# Reading a nanobody interface on acylphosphatase

## The sequences and the site

The target, an acylphosphatase from Synergistota: MTLIRKRFLVMGTVQGVGFRHFAARMAMKFGVTGWVRNLPDGAVEVHAQGEREAMDKMEQWLRKGPSSATVTRLVVLETPLKDGESSFAIRHH

The starting binder, a nanobody (VHH): QVQLQESGGGLVQAGGSLRLSCAVSGITVSGANLYWYRQAPGKQRELVAIILTRGTTFYADSAKGRFTISRDNTKNTVYLQMDNLKPEDTAVYYCNALKGIKDYWGQGTQVTVSS

Folding the sequences together gives this model.
Amino acid sequence: MTLIRKRFLVMGTVQGVGFRHFAARMAMKFGVTGWVRNLPDGAVEVHAQGEREAMDKMEQWLRKGPSSATVTRLVVLETPLKDGESSFAIRHH
Amino acid sequence: QVQLQESGGGLVQAGGSLRLSCAVSGITVSGANLYWYRQAPGKQRELVAIILTRGTTFYADSAKGRFTISRDNTKNTVYLQMDNLKPEDTAVYYCNALKGIKDYWGQGTQVTVSS
Repeated sequence: MTLIRKRFLVMGTVQGVGFRHFAARMAMKFGVTGWVRNLPDGAVEVHAQGEREAMDKMEQWLRKGPSSATVTRLVVLETPLKDGESSFAIRHH
Repeated sequence: QVQLQESGGGLVQAGGSLRLSCAVSGITVSGANLYWYRQAPGKQRELVAIILTRGTTFYADSAKGRFTISRDNTKNTVYLQMDNLKPEDTAVYYCNALKGIKDYWGQGTQVTVSS
């Protein structure tokens, strides 16, 4: 089992449109752990960890978002693995 | 017209420092997400650093701890302070602004780090 972890910054009209709830639902569907939050400047930040195939699916979804959102840019950053992570959470800070 | 003009590149020895500047006209830097990218010969353009509208910053792993993005809203200018430079930092560095759906790029400035 080879896990990878990425940090995503989702730009666009992405807050106030259900993005965080849809992201959590998709993460659970794909088997991805981590968390999502709104940033004060209007972006959505996603930390995601999983196997490469699952992470590819999560990244593809994040580039589009739910139909209510408009994603104008997705920034992808590598990040160290986090031991013991077993869920995907919505954070408020 | 929107223009982004990078400056401050050049030749520097490994371990040295450079400060890149990106003078912006036609939009305000306070209302845009601002990025530095770089491209080495034969490689794809890669993200280096981000500063968002409220000042939150993010860095690529290769830059973290060595590079600092900042902006001066009064001069409408974005900076990249590069410390402890390495030969692998050799690249053309590009300033980039995203405002709404509009994507603006500078023409780049060459940074060359000699061993």

The site covers target strand residues R7, L9, M11, L39, A43, E45, T72, R73, V75, L77 and E78, plus loop residues P40 and D41. Numbering runs sequentially along each chain, without an antibody numbering scheme. All structures and changes in binding here are computed, not measured in a laboratory.

At the start, the nanobody's CDR2 lies against the target's loop and nearby strands, while parts of CDR1 and CDR3 surround target R73. Each step mutates the nanobody and compares it with the parent sequence, the best design up to that point.

## CDR2 and its partners on the binding face

Step 1. What happens with Y35E in CDR1 and F58D in CDR2?

Result: Predicted binding is sharply reduced, and the model cannot place the variant reliably. In the parent sequence, Y35 rests against target R73, and F58 against target R7, L9 and L39. Acids might seem suited to those arginines, but they give up broad aromatic surfaces and could put charge beside the leucines. Either mutation, or both, may be responsible.

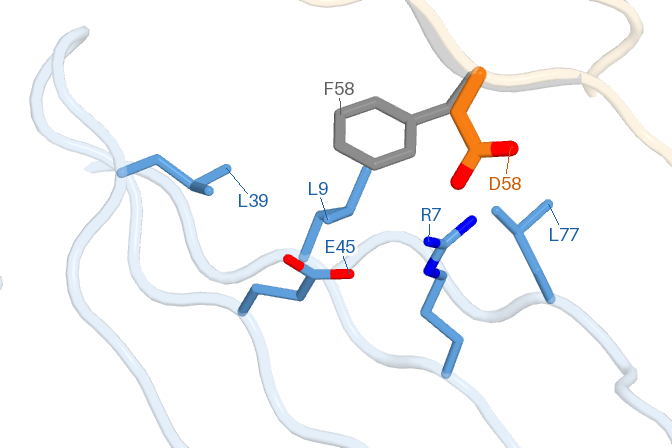
F58D near target R7, L9, L39, E45 and L77, with the variant laid onto the earlier design's pose, the old side chain gray, the new one orange and target residues blue. Only one of the repeated predictions is pictured each time, with dashes for its possible hydrogen bonds; the discussion ignores those that don't recur across predictions.

Step 2. How do L52Q in CDR2 and D103N in CDR3 fare together?

Result: The pair underperforms in silico. L52 lies against target M11 and D41, whereas Q52 keeps only D41. The salt bridge from D103 to target R73 becomes a hydrogen bond from neutral N103, and nanobody K64 now sits near the like charge of target R7. Any of these changes could contribute.

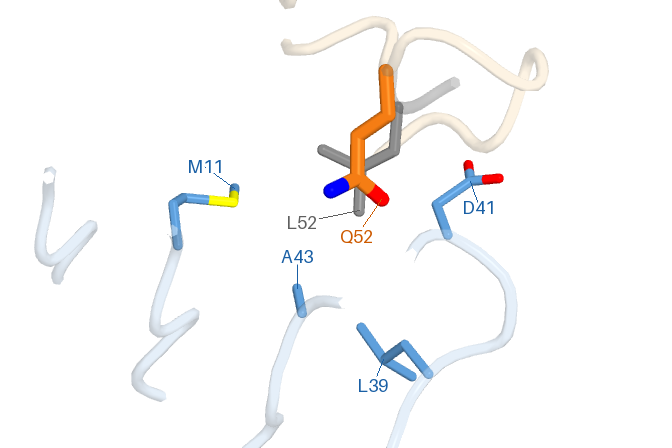
L52Q with target M11, L39, D41 and A43.

Step 3. What does T53R in CDR2 do?

Result: The modelled interaction gets weaker. T53 only grazes target D41, while R53 forms a hydrogen bond to its backbone, though no salt bridge with its acidic side chain. The contacts do not explain the decline: an added bond need not improve a design.

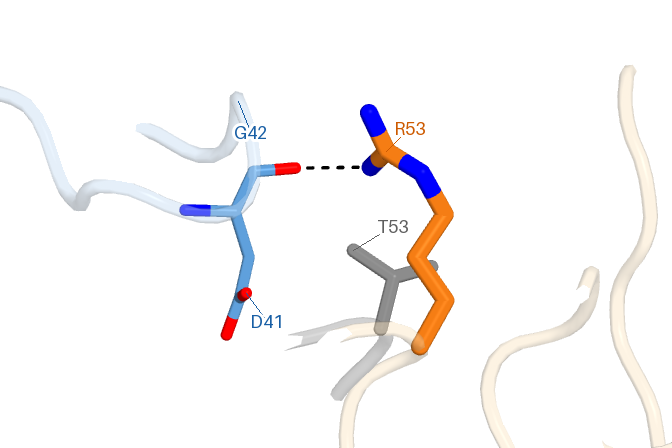
T53R with target D41 and G42.

Step 4. What follows from T56S and T57I, both in CDR2?

Result: Predicted binding is improved, and both mutations enter the parent sequence. S56 keeps the hydrogen bond that T56 makes to target D41 and adds one involving backbone. Serine retains the hydroxyl without the methyl branch, which may allow a closer fit. Neither T57 nor I57 contacts the target consistently, but an indirect contribution cannot be excluded.

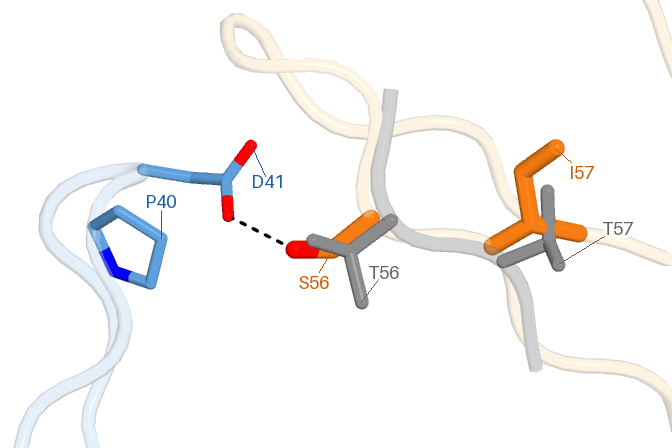
T56S and T57I with target P40 and D41.

Step 5. How does the design respond to Y59Q in CDR2?

Result: It underperforms the parent sequence in silico. Tyrosine and glutamine both just brush target L77, so the contacts offer no explanation. The ring may instead support the nanobody's own structure beside F58.

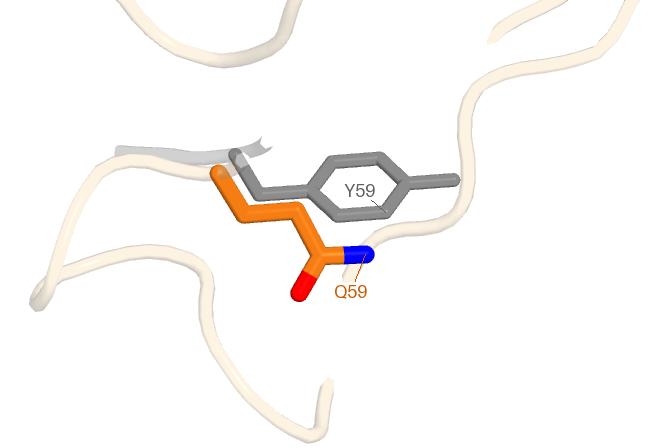
Y59Q, with no target residue close enough to be drawn.

Step 6. What is the effect of I50H in CDR2?

Result: The modelled interaction gets much weaker, with no dependable placement on the target. I50 sits against target V75, a pairing of two branched hydrocarbon side chains. Histidine's flat, polar ring probably suits that spot poorly in both shape and chemistry.

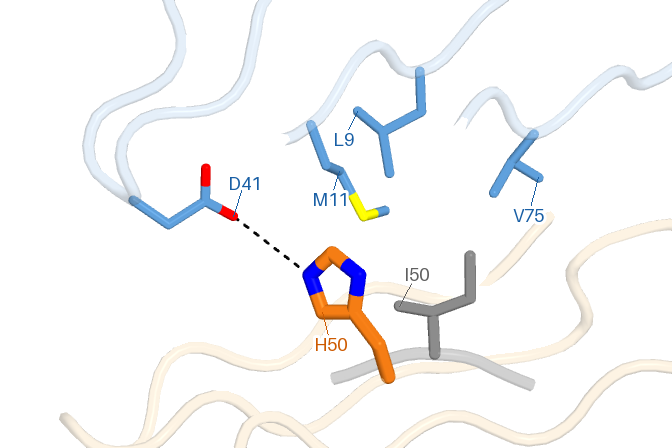
I50H with target L9, M11, D41 and V75.

Step 7. What comes of combining F58N and Y59W in CDR2?

Result: Predicted binding drops steeply, and the complex becomes uncertain. Small, polar asparagine replaces the ring that covers target R7, L9 and L39, while tryptophan adds bulk where Y59 only skims target L77. As in step 1, losing F58 is a plausible cause, but it is not changed alone in either step.

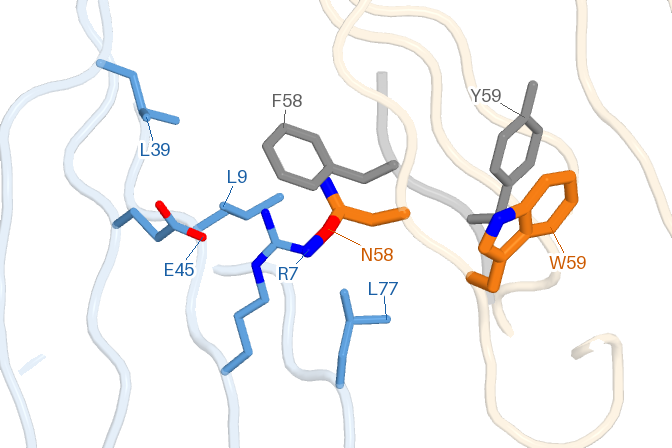
F58N and Y59W with target R7, L9, L39, E45 and L77.

## CDR1, CDR3 and the surface around target M11, T72 and R73

Step 8. What do T28L and N33F in CDR1 do?

Result: Predicted binding is essentially unchanged, and neither mutation is kept. Position 28 has no lasting target contact in either form. F33 settles against target M11, which N33 hardly reaches, but nanobody L52 loses its own contact with M11. One hydrophobic contact appears to be traded for another.

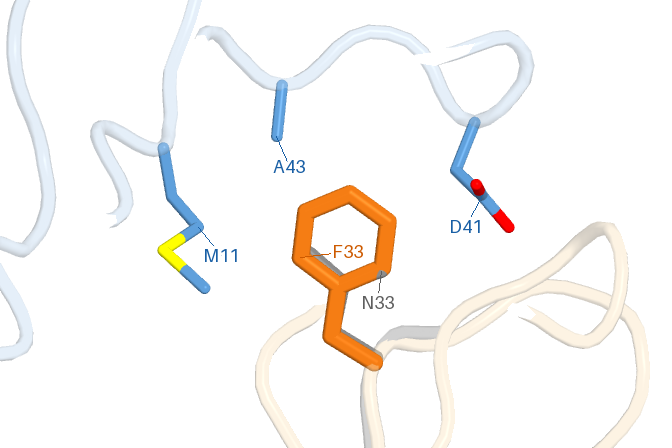
N33F with target M11, D41 and A43.

Step 9. How does I50F in CDR2 fare with L98R in CDR3?

Result: The variant underperforms by a wide margin in silico, and its position on the target is unresolved. Phenylalanine may be too bulky where I50 meets target V75. Arginine brings positive charge where L98 leans on target R73, which could cause repulsion. The two effects cannot be separated.

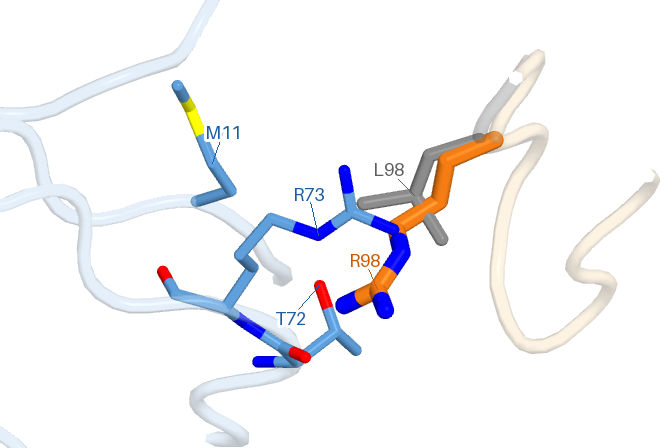
L98R near target M11, T72 and R73, with the variant laid onto the earlier design's pose.

Step 10. What happens with G31S in CDR1 and I101T in CDR3?

Result: The modelled interaction gets stronger, and both mutations are carried forward. Position 31 makes no stable target contact before or after, and position 101 stays at the fringe of target T72. These contacts do not account for the gain. Serine might restrain a flexible loop, or threonine might suit an exposed position better.

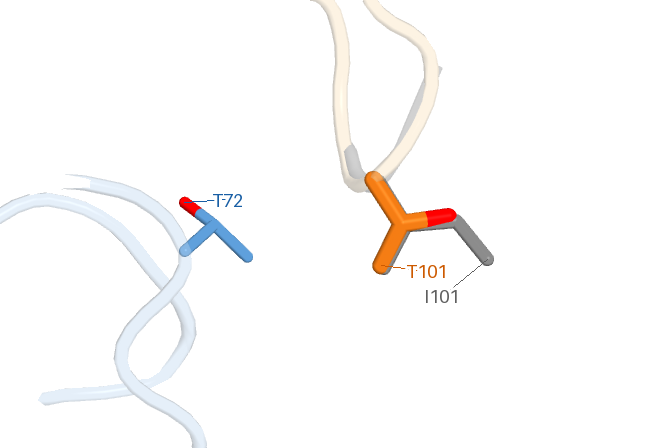
I101T with target T72.

Step 11. What does L98Y in CDR3 do?

Result: Predicted binding is greatly reduced. In the current parent sequence, L98 contacts target M11 and R73. Y98 leaves M11, lies against target T72 and R73, and hydrogen bonds to the T72 backbone. Meanwhile, nanobody L52 loses M11, and the backbone-mediated hydrogen bonds that nanobody T53 and G55 now make with target D41 disappear. The large ring seems to gain local contacts by shifting CDR2 out of place.

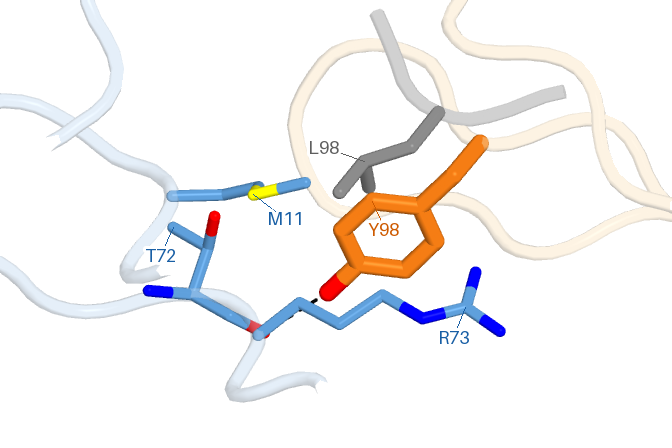
L98Y with target M11, T72 and R73.

Step 12. What is the outcome of T53R in CDR2 with L98W in CDR3?

Result: The modelled interaction weakens severely, leaving no trustworthy arrangement of the complex. The pair replaces T53, which bonds to the backbone of target D41, and L98, which meets target M11 and R73. T53R is unfavorable alone in step 3, and tryptophan may crowd the site as tyrosine seems to, so both could contribute.

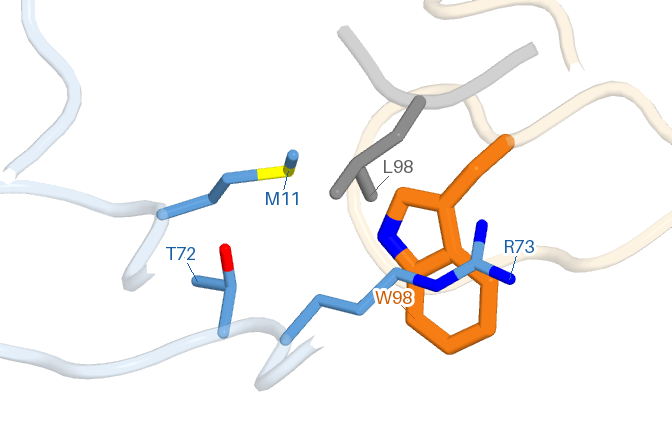
L98W with target M11, T72 and R73.

Step 13. How does D103W in CDR3 affect the design?

Result: It falls far below the parent sequence in silico, and the model finds no convincing binding position. D103 forms a salt bridge with target R73, which bulky, uncharged tryptophan cannot reproduce. Together with step 2, this suggests that a compact acid suits the position, although size may matter here as well as charge.

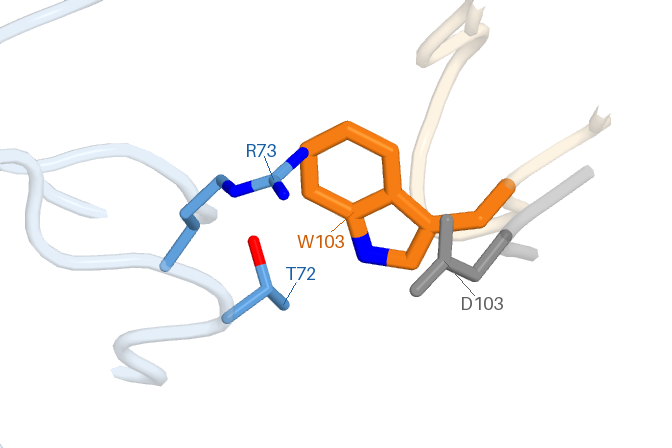
D103W with target T72 and R73.

## The target's D41 loop and its T72–R73 stretch

Step 14. What follows from S56V in CDR2?

Result: Predicted binding is much reduced. S56 hydrogen bonds to target D41, while valine has no hydroxyl and makes only glancing contact. Nanobody T53 and G55 also lose their bonds to D41, and L52 loses target M11. Threonine, close to valine in shape, does make the bond, so the hydroxyl probably helps hold this whole segment in place.

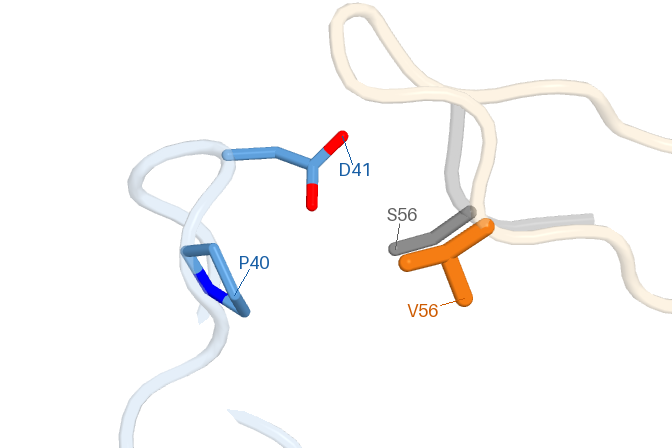
S56V with target P40 and D41.

Step 15. What does Y59G in CDR2 do?

Result: The modelled interaction gets far weaker. Position 59 remains in marginal contact with target L77, but nanobody Y35 loses a contact it now has with target M11, and G55 loses its backbone bond to target D41. A supporting role for tyrosine would fit this and step 5, with flexible glycine providing even less support than glutamine.

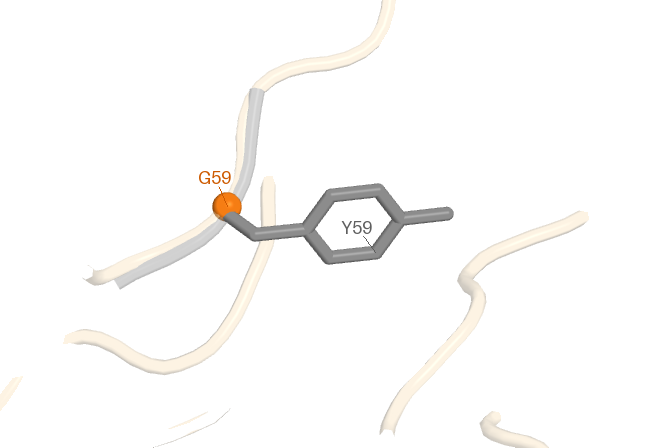
Y59G, with no target residue close enough to be drawn.

Step 16. How do R54D in CDR2 and N96D in CDR3 fare?

Result: The pair underperforms heavily in silico and cannot be positioned with any certainty. R54 rests on target P40 and D41 and has a backbone hydrogen bond to D41, so aspartate here could bring two negative charges together. N96 hydrogen bonds to target R73, which an acid might in principle suit, but this step cannot show what N96D does alone.

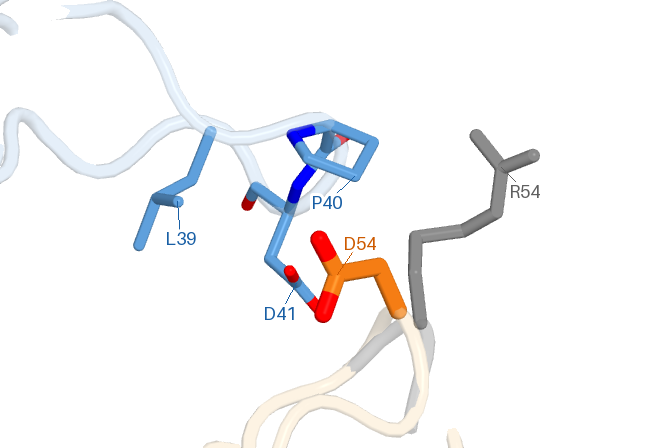
R54D near target L39, P40 and D41, with the variant laid onto the earlier design's pose.

Step 17. What is the effect of L98Q in CDR3?

Result: The variant outperforms the parent sequence in silico and replaces it. Q98 gives up leucine's contact with target M11, stays against target R73 and hydrogen bonds to target T72. Nanobody framework residue Y37 gains a hydrogen bond to R73, and S56 regains a backbone bond to target D41, absent from the parent sequence's latest model. Slender, flexible glutamine apparently reaches T72 without disturbing CDR2 as tyrosine does.

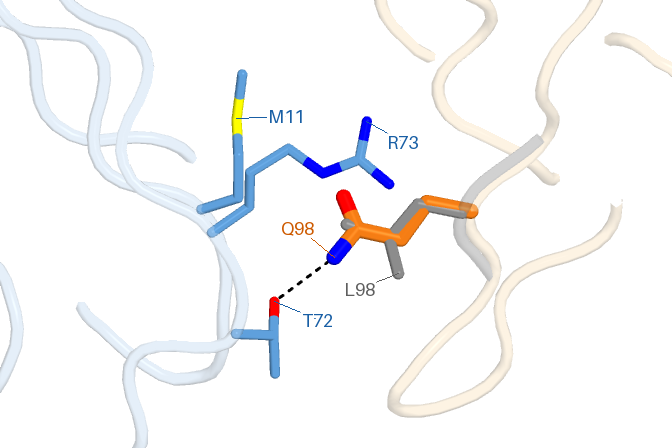
L98Q with target M11, T72 and R73.

Step 18. What happens with Q98N in CDR3?

Result: Predicted binding is reduced, so Q98 stays. Asparagine carries the same amide on a chain one carbon shorter. It loses the hydrogen bond to target T72 and scarcely reaches target R73, suggesting that length matters along with polarity.

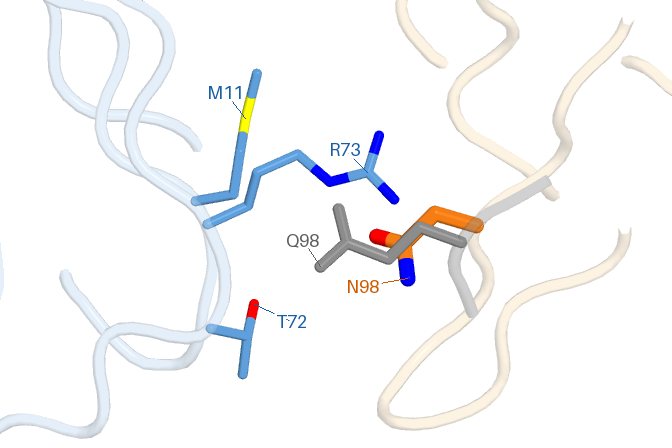
Q98N with target M11, T72 and R73.

Step 19. What do L52E and T53K in CDR2 do together?

Result: The modelled interaction is greatly weakened, and no reliable complex emerges. Glutamate puts negative charge where L52 lies against target M11 and acidic D41. Lysine replaces the short T53, bonded to the D41 backbone, with a long positive side chain. Both are plausible liabilities, consistent with steps 2 and 3, but neither is isolated here.

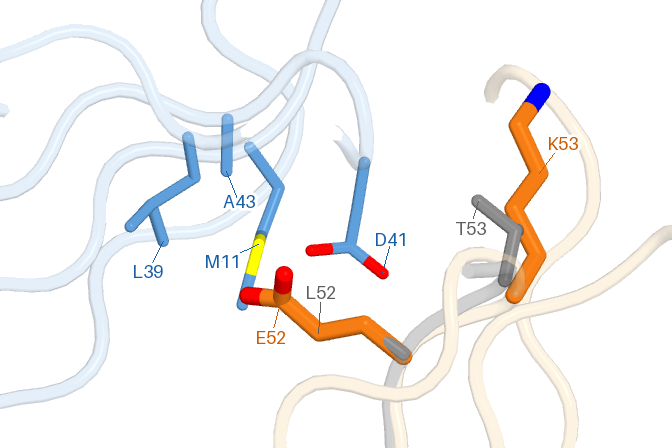
L52E and T53K near target M11, L39, D41 and A43, with the variant laid onto the earlier design's pose.

## The design as a whole

The best design comes from step 17 and carries G31S, T56S, T57I, L98Q and I101T. It far outperforms the starting nanobody in silico, and its interface is predicted with confidence.

Its sequence: QVQLQESGGGLVQAGGSLRLSCAVSGITVSSANLYWYRQAPGKQRELVAIILTRGSIFYADSAKGRFTISRDNTKNTVYLQMDNLKPEDTAVYYCNAQKGTKDYWGQGTQVTVSS

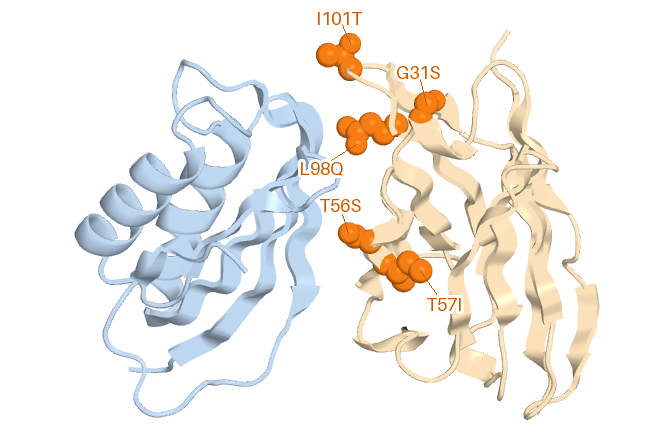
The whole final complex, with the target pale blue, the binder pale orange and the side chains that differ from the start as orange spheres.

## What this target wants from a binder

At target D41, the predictions favor a close-fitting CDR2 with hydrogen bonds from binder positions 53 to 56, many involving backbone. Position 56 wants a small side chain with a hydroxyl, threonine does better than arginine at 53, and R54 lies over target P40 and D41.

At target R73, they favor an acid at binder position 103, hydrogen bonds from N96 and Y37, and the ring of Y35 alongside. Glutamine is the best residue tried at 98, long enough to reach target T72 yet slim enough to fit.

On the target's hydrophobic surface, the favored design keeps I50 against target V75, L52 and Y35 against target M11, and F58 across target R7, L9 and L39. The evidence is most direct for I50, since the others change only in pairs. Y59 is also worth keeping, despite its slight contact.

The predictions argue against polar or charged replacements in those hydrophobic contacts, large rings at binder positions 50, 98 and 103, and losing the hydroxyl at 56. A new contact is best judged by whether the rest of the modelled interface holds with it.